# Designing a nanobody against a TfoX N-terminal domain-containing protein

The target is a TfoX N-terminal domain-containing protein from Nocardioidaceae: MAYDVELADRIRDVLETTDDLDVPSEVVEKQMFGGLGFLVGGHMAVAAGSRGDLMVRVDPDRAPELLALAHVEPMVMSGRPAEGWLRVAAEGCLEVDDLRRWVEVGLERVRQLPPKPGKG

The starting nanobody, numbered sequentially along its chain: QVQLVESGGGSVQAGGSLRLSCAASGRTSSLYLVAWFRQAPGKERENVAVIDWINGGAYYAESVKGRFTISRDNAKNTVYLQMNSLKPEDTAVYYCAASDRNIFPFALEDDYDYWGQGTQVTVSS

This is the structural model for those sequences.
Amino acid sequence: MAYDVELADRIRDVLETTDDLDVPSEVVEKQMFGGLGFLVGGHMAVAAGSRGDLMVRVDPDRAPELLALAHVEPMVMSGRPAEGWLRVAAEGCLEVDDLRRWVEVGLERVRQLPPKPGKG
Amino acid sequence: QVQLVESGGGSVQAGGSLRLSCAASGRTSSLYLVAWFRQAPGKERENVAVIDWINGGAYYAESVKGRFTISRDNAKNTVYLQMNSLKPEDTAVYYCAASDRNIFPFALEDDYDYWGQGTQVTVSS
Repeated sequence: MAYDVELADRIRDVLETTDDLDVPSEVVEKQMFGGLGFLVGGHMAVAAGSRGDLMVRVDPDRAPELLALAHVEPMVMSGRPAEGWLRVAAEGCLEVDDLRRWVEVGLERVRQLPPKPGKG
Repeated sequence: QVQLVESGGGSVQAGGSLRLSCAASGRTSSLYLVAWFRQAPGKERENVAVIDWINGGAYYAESVKGRFTISRDNAKNTVYLQMNSLKPEDTAVYYCAASDRNIFPFALEDDYDYWGQGTQVTVSS
């Protein structure tokens, strides 16, 4: 499997208990390279990695301050950072409050983006 | 502007092979990613394979890993999808898509700006 199933279940639990989901449409899950993505309003907010790591969509202007936190790394592909994405190591997601905080960062970012037609 | 033209689709029996081509023209030096997507009847379009246009790194959907290979011929600005050990479940219209934005690894279909017309692949059992 290309993602950590336990982490995906934990993300589902966080998303089901957040008061910040204002859209009546449900979260959409998509299996992708290197993870299972969780989409809100057509935008991927977070993704579960294969080794318990979490990929989080962030405002690029906030990325430098978030990168200063423990267990946070740039999302790097082919030697280049992916703009607007961070990777949080499994150690940074062990506690439910830490996972919830990171999921909320991703949700906050996607609310800033224009809605995509069709699904969310 | 970038134009993409797919070719190489067709019908094949299960276990067979096909090679798809995607010829890119126009301002191809601005590209970051080229991908193959597919859409089976009644299903959503799914990403099958992606190649980093600059360094050639390749990534695959789990359902095709080990059977499909994406590659690029730098001299021809052409991306290939070699499809081996084909299954009836691989039957779909295959689309080539490209992005000039650095949004890997999570580029969704809406993040690809340039699309080919699609080529049909049919795998009979």

Every structure here, and every gain, loss or tie in binding, is computed rather than measured.

## CDR2 and CDR3 around the target's Ser78 and Arg80

The first candidate is Ile54Glu, in the binder's CDR2, where isoleucine only grazes the target's Arg80. Predicted binding holds, and the starting design remains the parent, the sequence on which new substitutions are made. Glutamate could in principle pair with arginine, but it makes the same marginal contact and forms no salt bridge.

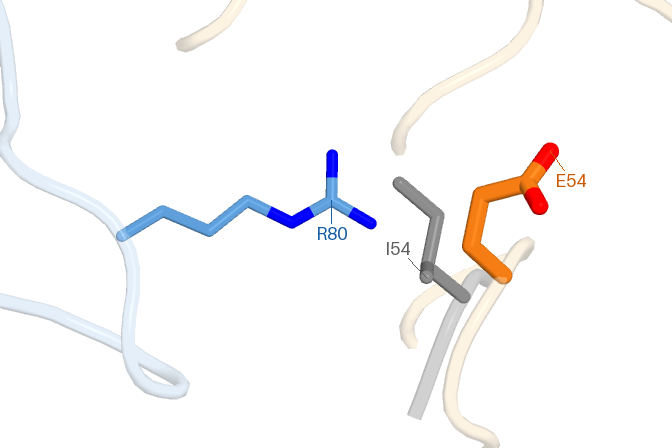
Ile54Glu beside Arg80, with the old side chain in gray, the new one in orange and the target in blue. The close-ups each come from a single predicted structure, whose polar contacts are dashed; the text goes by what most predictions agree on, which may be fewer bonds.

Next door, Asn55Thr replaces an asparagine that hydrogen-bonds to the backbone of the target's Ser78. Modelled binding remains comparable, so the parent is unchanged. Threonine rests against Ser78 without the hydrogen bond, which suggests that the bond is worth little here or that packing makes up for it.

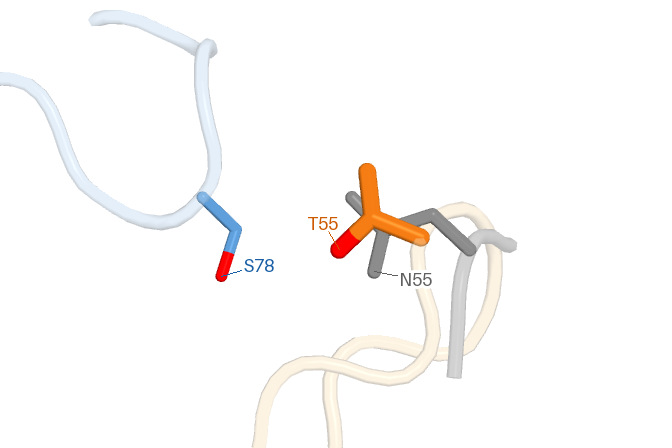
Asn55Thr with the target's Ser78.

Asn102Phe takes us to CDR3, where the asparagine only brushes the target's Arg80, Pro81 and Glu83. Predicted binding goes up, and this candidate becomes the parent. Phenylalanine lies against the target's Met77, Ser78 and Arg80, while the binder's Pro105 shifts from Met77 to the target's Met32 and Met44. A flat aromatic ring suits both methionine and the face of an arginine, so the gain probably comes from this new packing, perhaps helped by the resettling of CDR3.

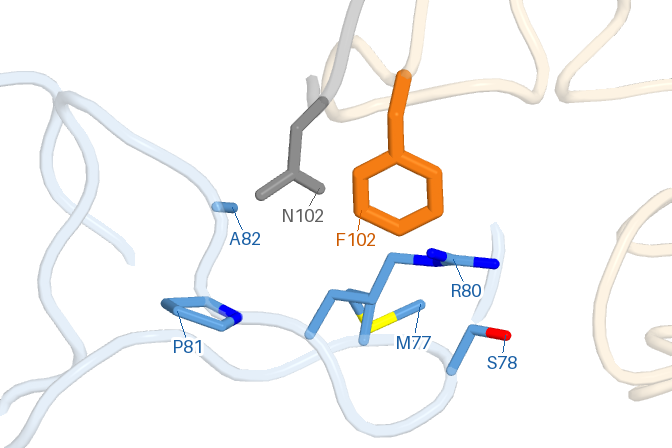
Asn102Phe among the target's Met77, Ser78, Arg80, Pro81 and Ala82.

Back in CDR2, Ile54Leu again changes the isoleucine at the fringe of the target's Arg80. This sequence is expected to bind about as tightly as the parent and is not kept. Leucine is just as peripheral, and with both charged and hydrophobic replacements making little difference, the position seems to contribute little.

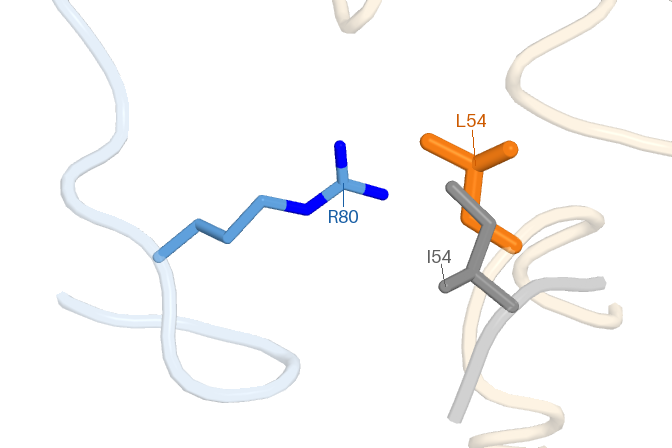
Ile54Leu near the target's Arg80.

## CDR3 and the target's methionine-rich surface

Phe104Ser replaces a CDR3 ring that, in the parent, nestles among the target's Met32, Met55, Met75, Met77, Ala82 and Trp85. Computed binding is weaker, and Phe104 stays. The variant has no reliable modelled complex, so its contacts are unknown. A small polar serine would presumably leave this hydrophobic pocket largely empty.

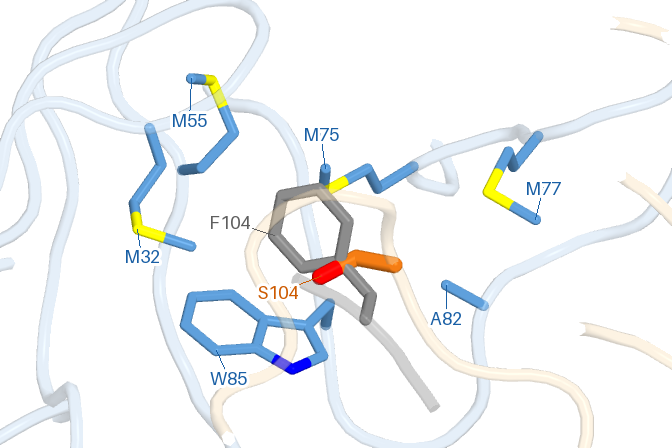
Phe104Ser with the target's Met32, Met55, Met75, Met77, Ala82 and Trp85.

Phe106Lys puts a positive charge where the parent's ring leans on the target's Phe33 and Met77. Predicted binding worsens sharply, and the substitution is dropped. The nanobody can no longer be placed with confidence. Losing the ring and bringing a charge up against nonpolar side chains could both be costly.

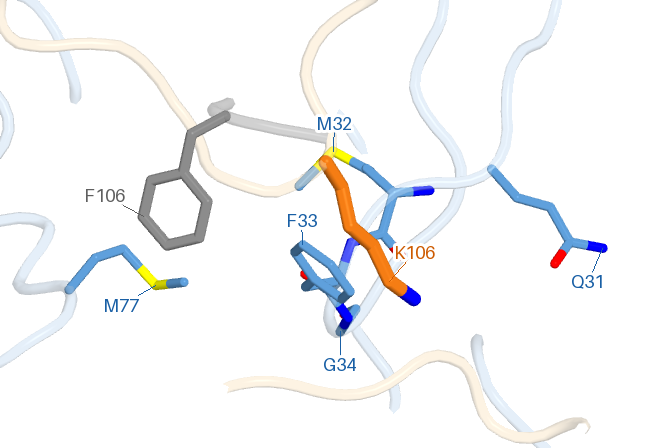
Phe106Lys laid onto the parent's pose, near the target's Met32, Phe33 and Met77.

Phe102Gly removes the side chain that covers the target's Met77, Ser78 and Arg80. Modelled binding deteriorates, so the parent stands. No dependable binding geometry emerges, but glycine has nothing to replace the ring's packing and may also make CDR3 floppier.

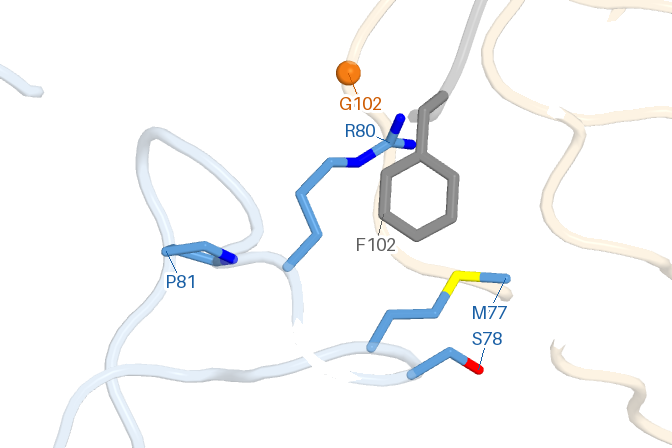
Phe102Gly with the target's Met77, Ser78, Arg80 and Pro81.

Phe102Leu swaps that same ring on the target's Met77, Ser78 and Arg80 for a branched hydrophobic side chain. Predicted binding goes down, and phenylalanine is retained. Leucine keeps only the Arg80 contact. The binder's Asn55 also loses its hydrogen bond to Ser78, and its Phe104 loses touch with the target's Ala82. Hydrophobicity alone appears insufficient: the ring's breadth probably matters, and may help to seat its neighbors.

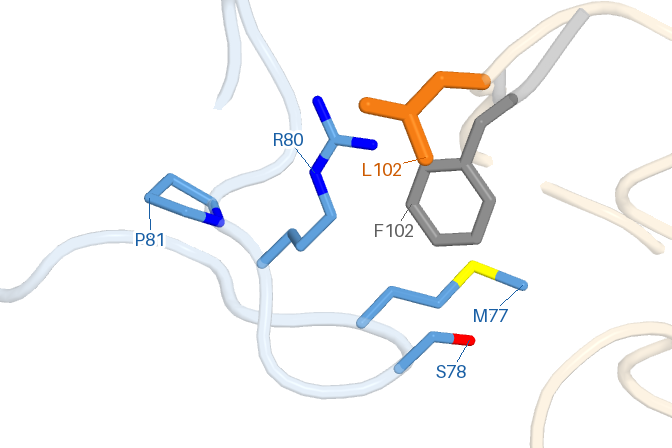
Phe102Leu against the target's Met77, Ser78, Arg80 and Pro81.

Phe106Leu makes the same exchange at the ring that touches the target's Phe33 and Met77. This candidate is expected to bind more loosely and is set aside. Leucine still meets Phe33 but no longer reaches Met77. The penalty is milder than with lysine, consistent with a site that prefers a nonpolar residue large enough to span both partners.

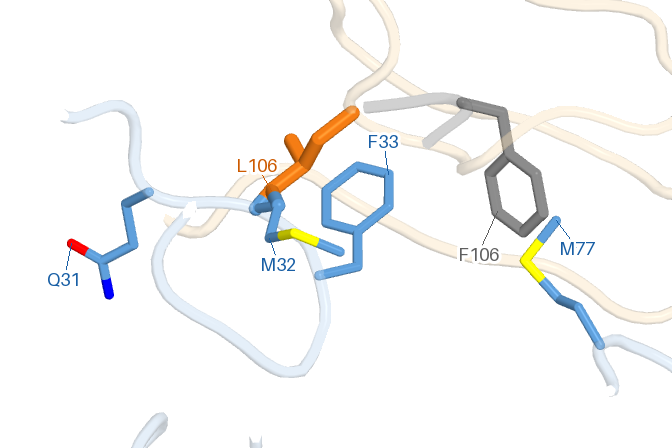
Phe106Leu beside the target's Met32, Phe33 and Met77.

Between Phe104 and Phe106 lies the site of Pro105Ile, where the proline sits against the target's Met32 and Met44. Computed binding is much weaker, so proline stays. The model offers no trustworthy pose to inspect. Isoleucine ought to suit methionines chemically, so the trouble may be its shape or the loss of proline's constraint on the backbone.

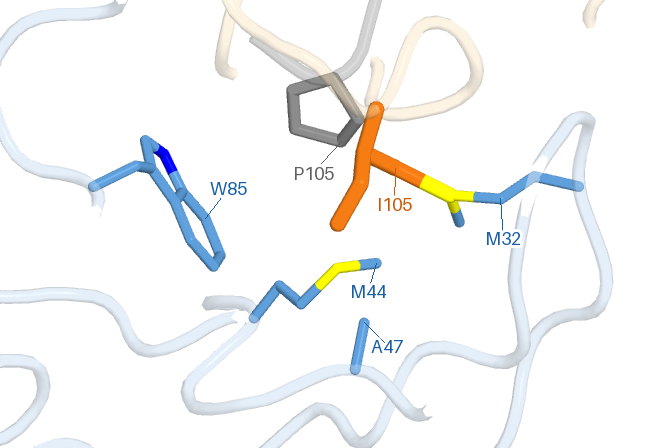
Pro105Ile with the target's Met32, Met44, Ala47 and Trp85.

Pro105Thr tries a smaller, more polar residue in the proline's place against the target's Met32 and Met44. Predicted binding worsens greatly, and the parent is kept. Again the complex is too uncertain to read. Threonine and isoleucine both branch close to the backbone and both lack proline's ring, so either may disturb the loop shape that presents the flanking phenylalanines.

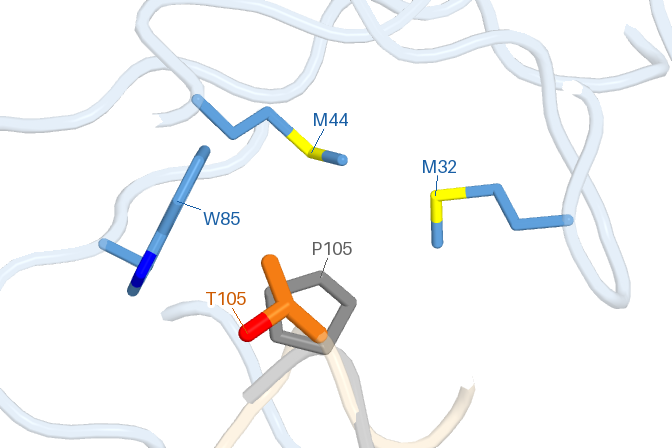
Pro105Thr near the target's Met32, Met44 and Trp85.

Further along CDR3, Leu108Tyr replaces a leucine that rests on Lys30, in a strand of the target. Modelled binding deteriorates steeply, and Leu108 remains. No convincing pose is found, and the leucine's modest contact does not explain so large a loss. The longer, stiffer tyrosine may simply not fit.

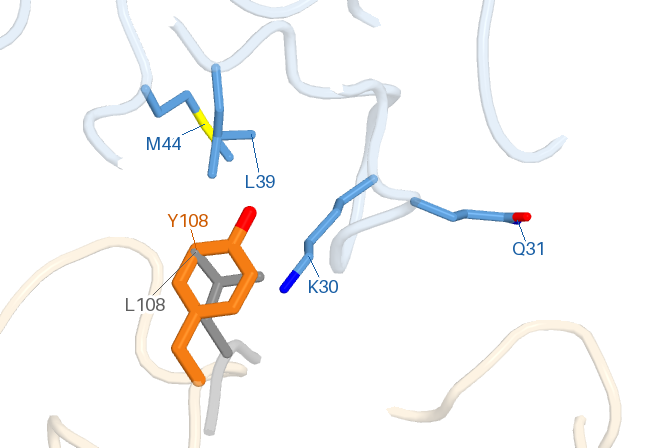
Leu108Tyr with the target's Lys30, Gln31, Leu39 and Met44.

Phe102Ser puts a small polar group in place of the ring on the target's Met77, Ser78 and Arg80. Predicted binding goes down, leaving the parent as it was. This variant cannot be reliably positioned on the target either. Asparagine, glycine, leucine and serine all trail phenylalanine here, which points to a need for broad, flat packing.

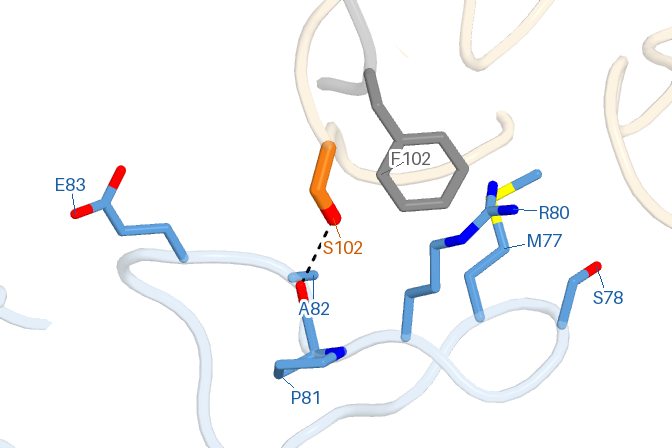
Phe102Ser beside the target's Met77, Ser78, Arg80 and Pro81.

## Around the target's Phe33

Ala107Val enlarges a CDR3 alanine that touches the target's Phe33. The sequence is expected to bind more tightly and becomes the new parent, with Phe102 carried along. Valine keeps the Phe33 contact and also reaches the target's Met32. Its extra methyl groups probably fill nonpolar space that alanine left open.

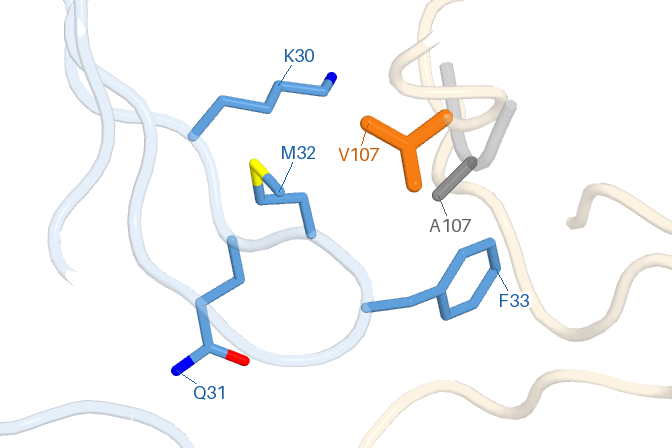
Ala107Val with the target's Lys30, Gln31, Met32 and Phe33.

In CDR2, Tyr59Phe removes the hydroxyl from a ring that lies against the target's Phe33, Met77 and Ser78 and hydrogen-bonds to the Ser78 backbone. Computed binding is stronger, so Phe59 joins Phe102 and Val107 in the parent. The ring keeps the same packing partners, but the hydrogen bond is gone. The contacts alone do not explain the gain. Perhaps the bond did not repay the cost of stripping water from the hydroxyl.

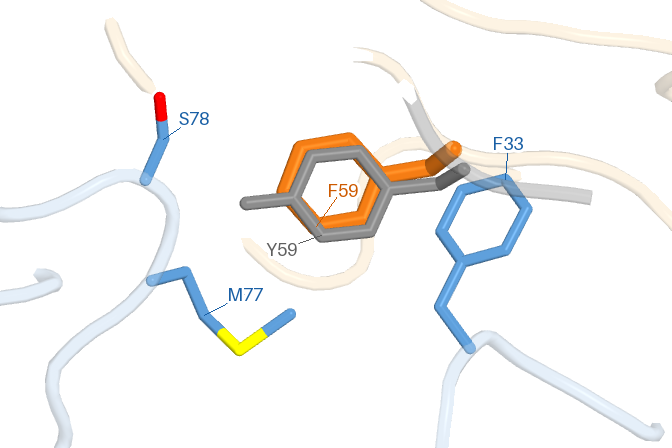
Tyr59Phe against the target's Phe33, Met77 and Ser78.

Val107Ala restores alanine in a parent whose valine now touches the target's Lys30, Met32 and Phe33. Predicted binding worsens, and valine stays. Alanine holds on to Met32 and Phe33 but loses Lys30, and a new contact between the binder's framework Asn47 and Phe33 does not make up the difference. Since valine is favored with either tyrosine or phenylalanine at position 59, its advantage likely lies in fuller packing overall rather than in any single contact.

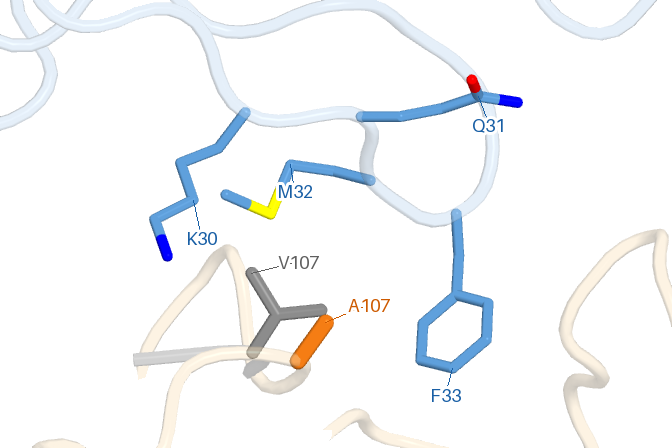
Val107Ala near the target's Lys30, Gln31, Met32 and Phe33.

## The whole interface

The best design is Tyr59Phe + Asn102Phe + Ala107Val. It is predicted to bind far better than the starting nanobody, with moderate confidence in the modelled interface.

Its sequence is: QVQLVESGGGSVQAGGSLRLSCAASGRTSSLYLVAWFRQAPGKERENVAVIDWINGGAFYAESVKGRFTISRDNAKNTVYLQMNSLKPEDTAVYYCAASDRFIFPFVLEDDYDYWGQGTQVTVSS

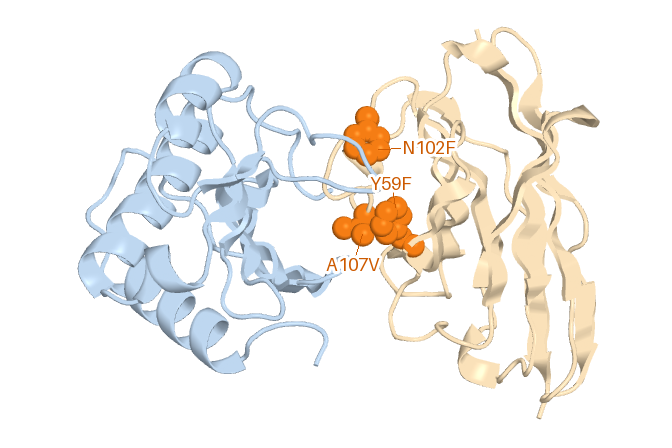
The final complex, with the target in pale blue, the binder in pale orange and the side chains changed from the start as orange spheres.

The predictions favor a binder that covers this target's methionines and aromatic residues with closely fitted nonpolar side chains, mostly from CDR3. Phenylalanine is preferred at binder position 102, across the target's Met77, Ser78 and Arg80; at 104, in the pocket lined by methionines and Trp85; and at 106, between Phe33 and Met77. Proline is favored at 105, against Met32 and Met44. Valine suits 107, on Lys30, Met32 and Phe33, and leucine suits 108, on Lys30 and Leu39. In CDR2, a ring without a hydroxyl is preferred at 59.

The binder's Asp52 forms a salt bridge with the target's Arg80, and its Asp110 touches the target's Lys116, but neither was varied, so their value is untested. Binder positions 54 and 55 tolerate the substitutions tried, with no predicted gain.

The models argue against shrinking the CDR3 phenylalanines or Val107, and most strongly against lysine at 106, a branched replacement for Pro105 and a bulky tyrosine at 108. On this surface, they favor snug hydrophobic packing on a well-shaped loop.